# Shaping a minibinder against a Pseudonocardia NTF2 family protein

The starting design is a 66-residue minibinder that rests its first and third helices against a nuclear transport factor 2 family protein from Pseudonocardia. All structures and binding outcomes here are computed predictions, not measurements.

Target sequence: MNVEFVNDMPESRPTTDPLSTASAVPYPALTRAARELFRSIDAMDVAAVLEMFAEDCALRFANQERVLGRSGVRQVIEALFSGIRALNHSITGLWSGTWERGAVVSVESEVTYTGLDGVRLEPLPATSTLRIERGLIQDFRVFMDPSPLFPTET

Starting binder: SKKEKKKLQKKMKKAAKPAEKLLEKRAKKKGNYKLAKKLKKKLKRAVKKNDYRAFLRLIYIIIFTF

Co-folded model of the target and the binder:
Amino acid sequence: MNVEFVNDMPESRPTTDPLSTASAVPYPALTRAARELFRSIDAMDVAAVLEMFAEDCALRFANQERVLGRSGVRQVIEALFSGIRALNHSITGLWSGTWERGAVVSVESEVTYTGLDGVRLEPLPATSTLRIERGLIQDFRVFMDPSPLFPTET
Amino acid sequence: SKKEKKKLQKKMKKAAKPAEKLLEKRAKKKGNYKLAKKLKKKLKRAVKKNDYRAFLRLIYIIIFTF
């Protein structure tokens, strides 16, 4: 479900069918954008990833403070990509809705990391939300349980 | 092999730099200098010991938890 980014009559419009006002960004286009983001991430293509974000974007991992702007996002993904050989997202669900400034895409996935040592780790379930404004990601949130990355010492 | 272990250690050493940079920036913002110093020391130790599992865990903590 999505809400159009139109500054129009807020209280005079019934909200029983907000999708009728969100026709500017069709559901297939939202799905395609989400898949393109994760494809770019899986390619470890920093520039391609950053091009999808608004300059004044925000990125949040779980309970961390927001990372602000493309420069902040760059620092995070460069640190991640440097520490692994590869990653792959297997998208298991996509849903759309609205927020006050546009469309929201919710993604469920399993992410598989391959370490610098070439060892593939077990897939980790993750959920992400992409808040879209004017065709760019304005707010990106990621939630994942990292505990399987912390094995018992042997 | 010794050759593969040496290549991995070089990769970890290279990867540690952006992670340490991010850690220092976040520690300054959050005021968690004691914990950040401890994590940085653990990261350097993981590289020195060629312990990728410990290294990856620390990278994840720095990026997604700290």

Binder helix 1 follows the target helix bearing Q75, V76, A79 and S82. From helix 3, Y60, I63 and F64 cover a hydrophobic surface around target F61, L80, M144 and F150, while binder L8 and Y52 meet the target's G115–D117 loop. Each design mutates the reference, the best binder so far. Residues belong to the binder unless assigned to the target.

## 1. K29→R + F64→Y

K29 grazes target E65, and F64 lies against target F61 and L80. Following these mutations, the complex shows impaired predicted binding. R29 forms a salt bridge with target E65, and Y64 gains a backbone hydrogen bond to target Q64 but leaves L80. A hydroxyl may suit this greasy site poorly.

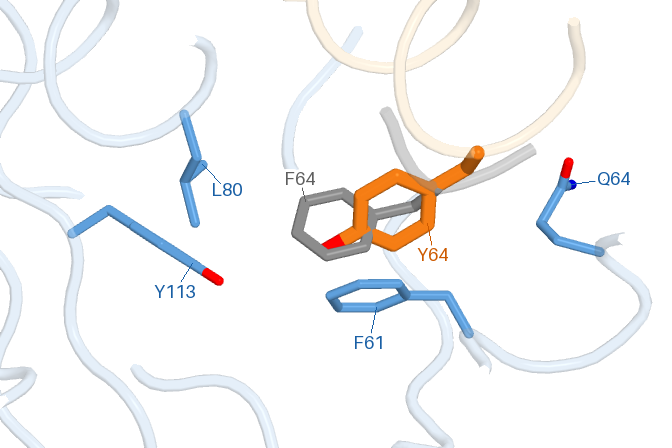
F64→Y, with the old side chain gray, the new one orange, and target F61, Q64 and L80 blue. These views use one predicted model apiece and draw its polar contacts as dashes; the text goes by what most predictions agree on, which may be fewer bonds.

## 2. Y52→K

Y52 lies along the target's G115–D117 loop and hydrogen-bonds to the target backbone at G83 and L116. When lysine is introduced, predicted binding is greatly weakened. No reliable pose emerges, probably because a flexible, charged chain cannot replace the ring's packing and bonds.

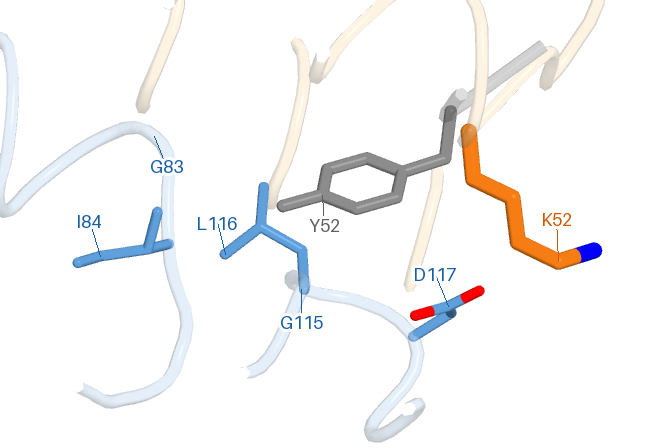
Y52→K beside target G83, L116 and D117.

## 3. P18→K + R53→E

P18 sits against target A79, and R53 brushes target P151. Predicted binding strength for this variant seems lower than for the reference. K18 reaches target E78, A79 and S82, and E53 settles against target P151, so the contacts do not explain the decline.

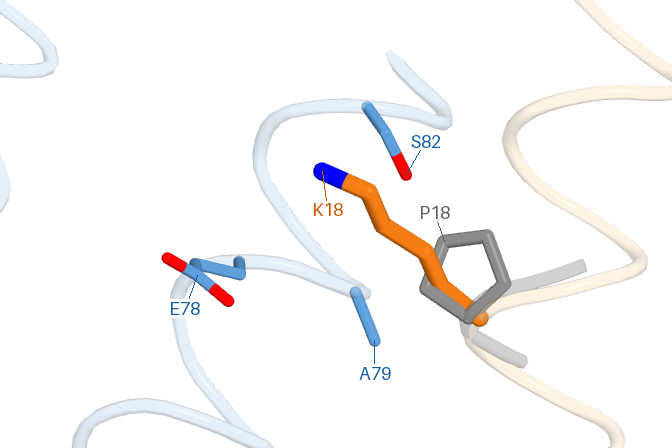
P18→K with target E78, A79 and S82.

## 4. K29→R + Y52→W + Y60→F

K29 skims target E65, Y52 holds the target loop, and Y60 covers target M144, P146, L149 and F150. Following these mutations, modelled binding is impaired. R29 pairs with target E65 and F60 reaches target L80 and Y113, but W52 lacks tyrosine's hydrogen bonds, a plausible cost.

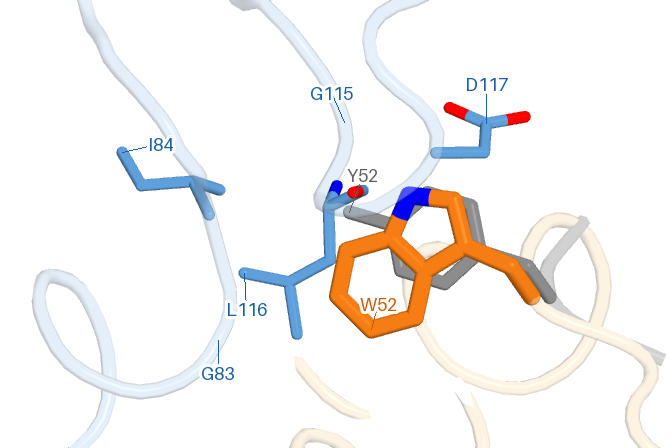
Y52→W beside target G115, L116 and D117.

## 5. Y52→Q

Y52 links the target backbone at G83 and L116. When glutamine takes its place, predicted binding is weakened. Q52 still touches target L116 and D117 but makes neither hydrogen bond, suggesting that polarity is insufficient without tyrosine's reach and rigidity.

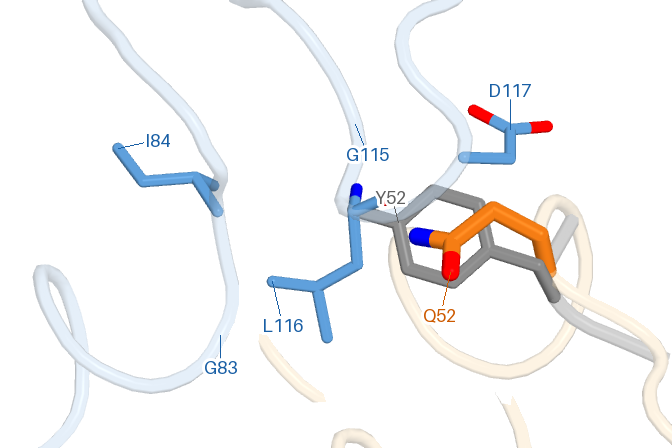
Y52→Q near target G83, L116 and D117.

## 6. R57→F + F64→T + T65→Y

In helix 3, R57 contacts target F150, F64 contacts target F61 and L80, and T65 grazes target Q64. This variant's computed binding seems weaker than the reference's. F57 and Y65 keep similar contacts, but T64 loses target L80, and I63 loses its backbone bond to target Q64. Threonine may underfill the site, outweighing new polar contacts elsewhere.

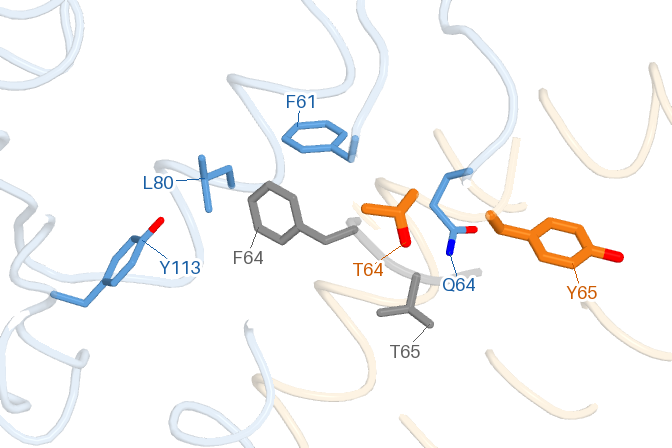
F64→T + T65→Y with target F61, Q64 and L80.

## 7. L8→K

L8, early in helix 1, leans on target L116 and D117. Following the mutation, the complex shows severely impaired predicted binding and no dependable pose. Although target D117 offers an opposite charge, hydrophobic packing apparently matters more here.

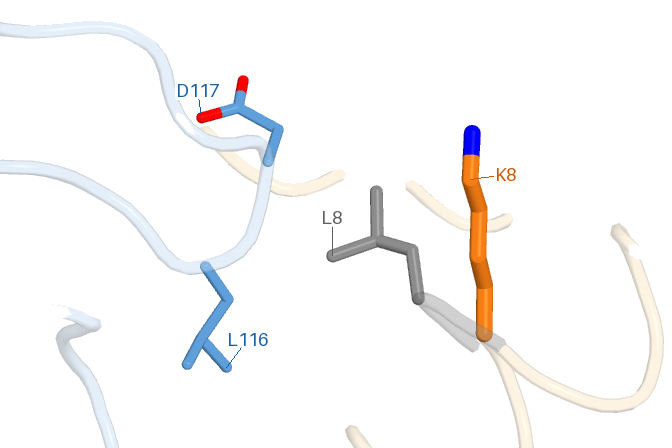
L8→K beside target L116 and D117.

## 8. L22→Y + K30→Y + Y52→L

L22 touches target V76, K30 brushes target E65, and Y52 grips the target loop. When these mutations are introduced, predicted binding is sharply weakened. The binder cannot be placed with confidence. Losing Y52 is a likely contributor, though the new tyrosines could also interfere.

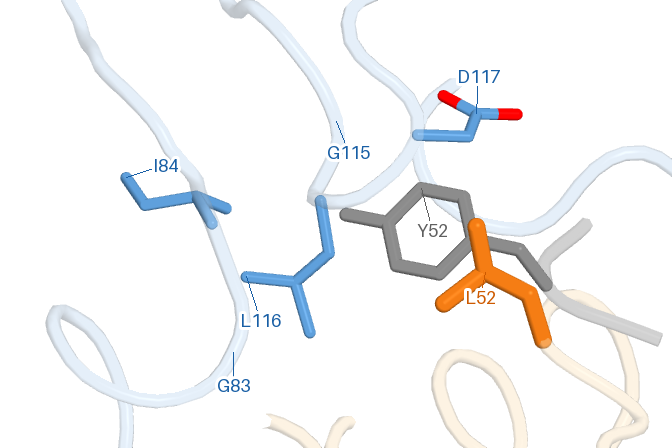
Y52→L near target G83, G115 and L116.

## 9. A15→G

A15, in helix 1, presses against target S82. Predicted binding strength for the glycine variant seems far higher, and it becomes the reference.

The pose shifts, leaving G15 only skimming target E78, A79 and S82. E4 gains a salt bridge to target R85, and K11 reaches target S82 and the I84 backbone, while contacts with target Q75, V76 and D117 are lost from K25, L22 and L8, respectively. Glycine usually destabilizes helices, but removing the methyl group may let these surfaces seat better.

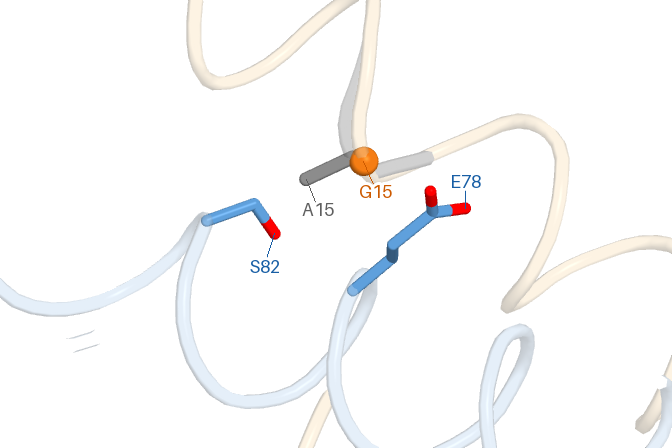
A15→G near target E78 and S82, with the old binder laid onto the new pose.

## 10. R57→K + F66→L

R57 now rests on target F150 and P151, and terminal F66 grazes target Q64. Following these mutations, predicted binding is essentially unchanged, and the reference stays. K57 keeps target F150, and L66 makes a backbone hydrogen bond to target Q64, perhaps offsetting contacts lost by L56, Y60 and I61.

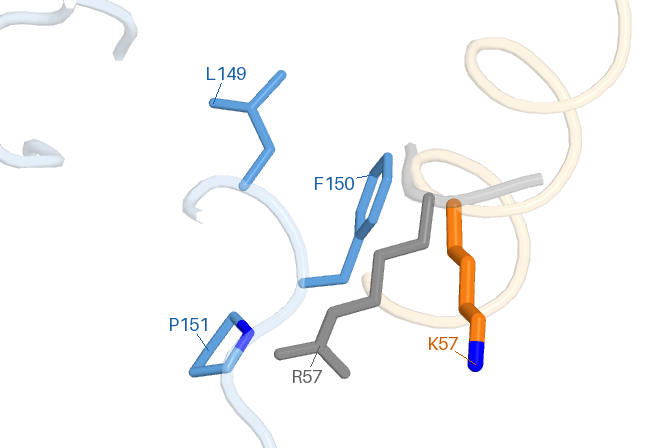
R57→K with target F150 and P151.

## 11. G15→Y + F66→Y

G15 lightly touches the target helix, and F66 hardly meets target Q64. When both become tyrosine, modelled binding is greatly weakened, with no trustworthy pose. A ring probably crowds position 15, where even alanine fares worse than glycine, though the mutations are not tested separately.

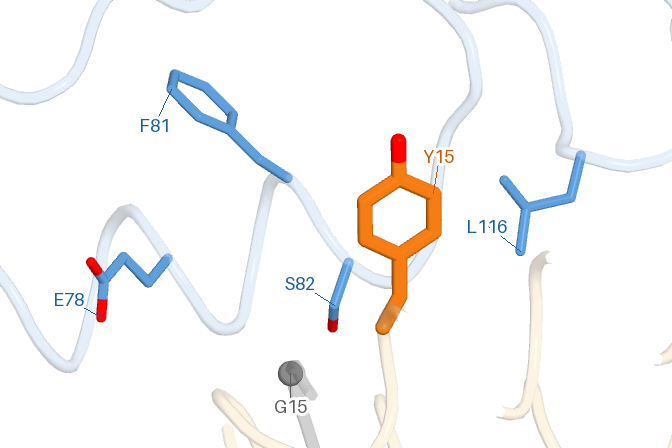
G15→Y among target E78, F81 and S82.

## 12. K11→A + N32→K + Y60→F

K11 bonds to the target backbone at F81 and I84, loop residue N32 has no steady partner, and Y60 hydrogen-bonds to target Y113. This variant's predicted binding seems stronger, so all three mutations carry forward.

F60 nestles among target Y113, P146, L149 and F150, while A11 just brushes target L116. L8 and L22 regain their lost contacts, G15's backbone bonds to target S82, and the E4 salt bridge disappears. Phenylalanine may suit this nonpolar patch, but it also appears in the unsuccessful design 4 and cannot take sole credit.

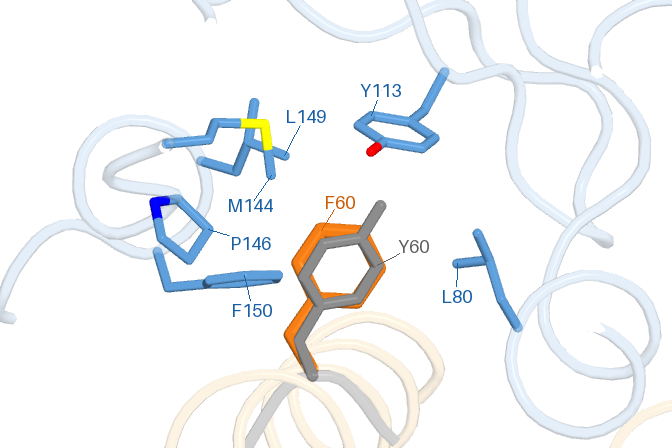
Y60→F among target Y113, P146, L149 and F150.

## 13. L56→V + F64→Q

L56 contacts target F150, and F64 contacts target F61 and M144. Following these mutations, the complex shows heavily impaired predicted binding. V56 keeps its partner. The new glutamine bonds backbone to backbone with target Q64 but loses target M144, and I63 loses its hydrogen bond. Removing an aromatic ring from a hydrophobic site seems the likelier problem.

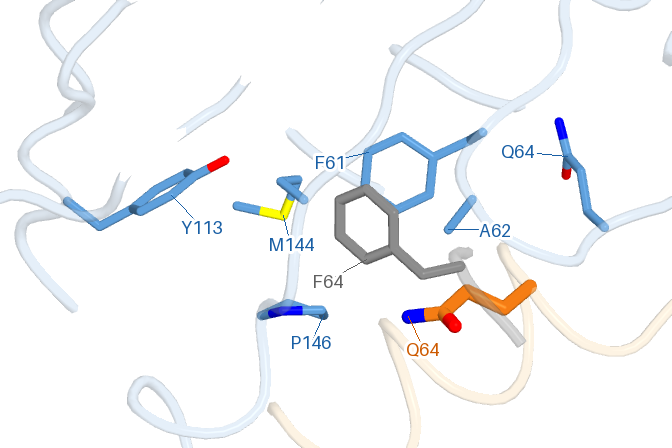
F64→Q with target F61, A62, Q64 and M144.

## 14. P18→K + R26→E

P18 lies against target A79 and S82, and R26 hydrogen-bonds to target Q64. When these mutations are introduced, predicted binding is improved, and this design becomes the reference. K18 forms a salt bridge with target E78, while E26 merely grazes target V67. That bridge, absent in design 3, may explain the difference, although the background and accompanying mutation differ too.

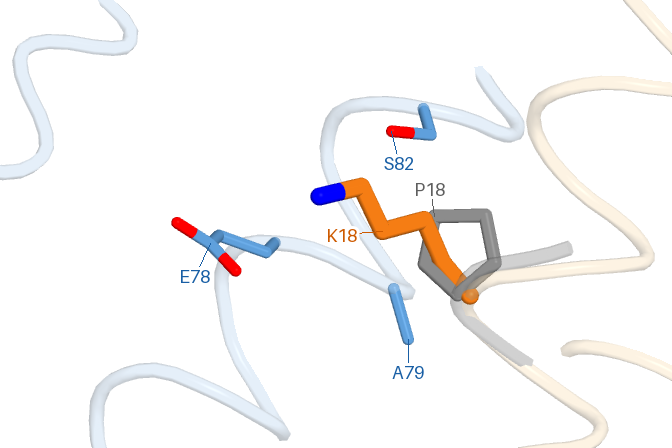
P18→K beside target E78, A79 and S82.

## 15. M12→I + K30→Y + I63→L

M12 brushes target L116, K30 rests on target E65, and I63 fits among target F61, A79 and L80. Computed binding strength seems far lower than for the reference. I12 has no steady contact, Y30 scarcely reaches the target, and L63 trades target A79 for V76. Y52 loses its bond to target G83, suggesting that altered packing disturbs the hold on the loop.

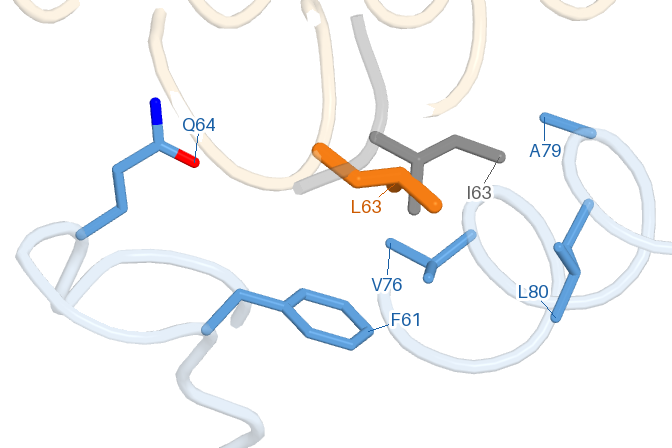
I63→L among target F61, V76, A79 and L80.

## 16. K30→H + R57→K

K30 meets target E65, and R57 meets target F150. Following these mutations, predicted binding is impaired. Both replacements keep those partners. I63 loses target A79, but other contacts form, leaving no clear explanation.

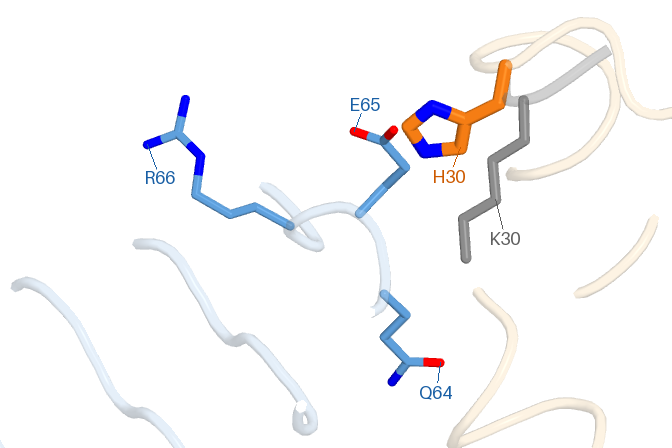
K30→H near target Q64, E65 and R66.

## 17. K13→E + K25→S

K13 has no lasting target contact, and K25 hydrogen-bonds to target Q75. When these mutations are introduced, predicted binding is left essentially unchanged, and neither is kept. E13 stays off the interface and S25 preserves the bond, which probably explains the tolerance.

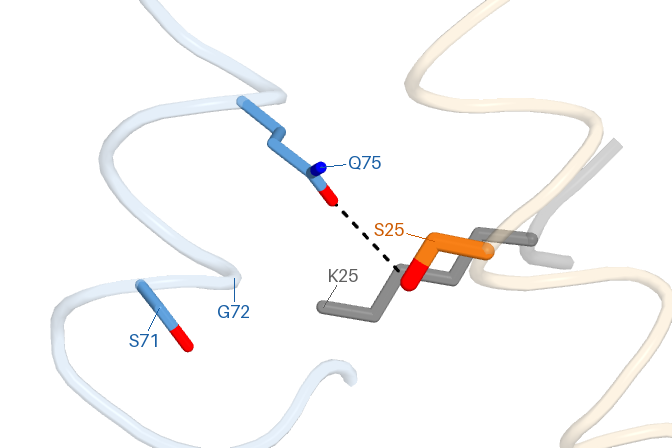
K25→S with target S71, G72 and Q75.

## The final design and what the target wants

Design 14 is the best overall, with far better predicted binding than the start and a confidently modelled interface. It carries K11→A + A15→G + P18→K + R26→E + N32→K + Y60→F.

Final binder: SKKEKKKLQKAMKKGAKKAEKLLEKEAKKKGKYKLAKKLKKKLKRAVKKNDYRAFLRLIFIIIFTF

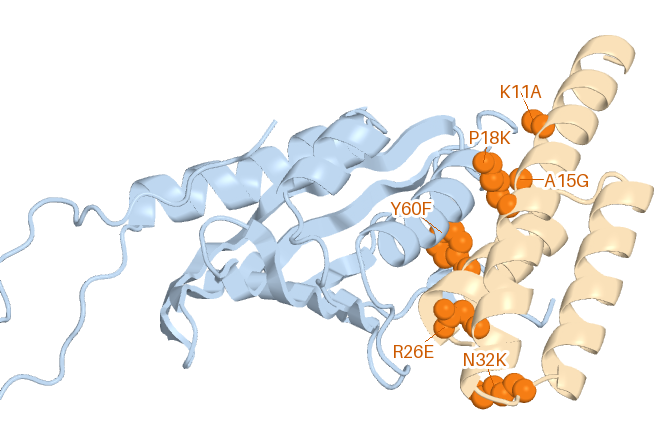
The final complex, with the target pale blue, the binder pale orange, and side chains that differ from the start as orange spheres.

At the target's G115–D117 loop, the predictions favor a hydrophobic L8 and a Y52 that both packs and bonds to backbone. Along the target helix they favor glycine at binder position 15, the only gain traced to a single mutation. The preferred design also sets K18 against target E78, L22 against target V76, and a hydrogen-bonding lysine at 25, where serine appears to serve equally.

On the target's hydrophobic surface, the predictions favor F60, I63 and F64, though that evidence comes from combined mutations. They argue against lysine at 8 and every tested replacement for Y52 and, less certainly, against bulk at 15 or polar groups at 64. Extra salt bridges do not reliably compensate when this packing is disturbed.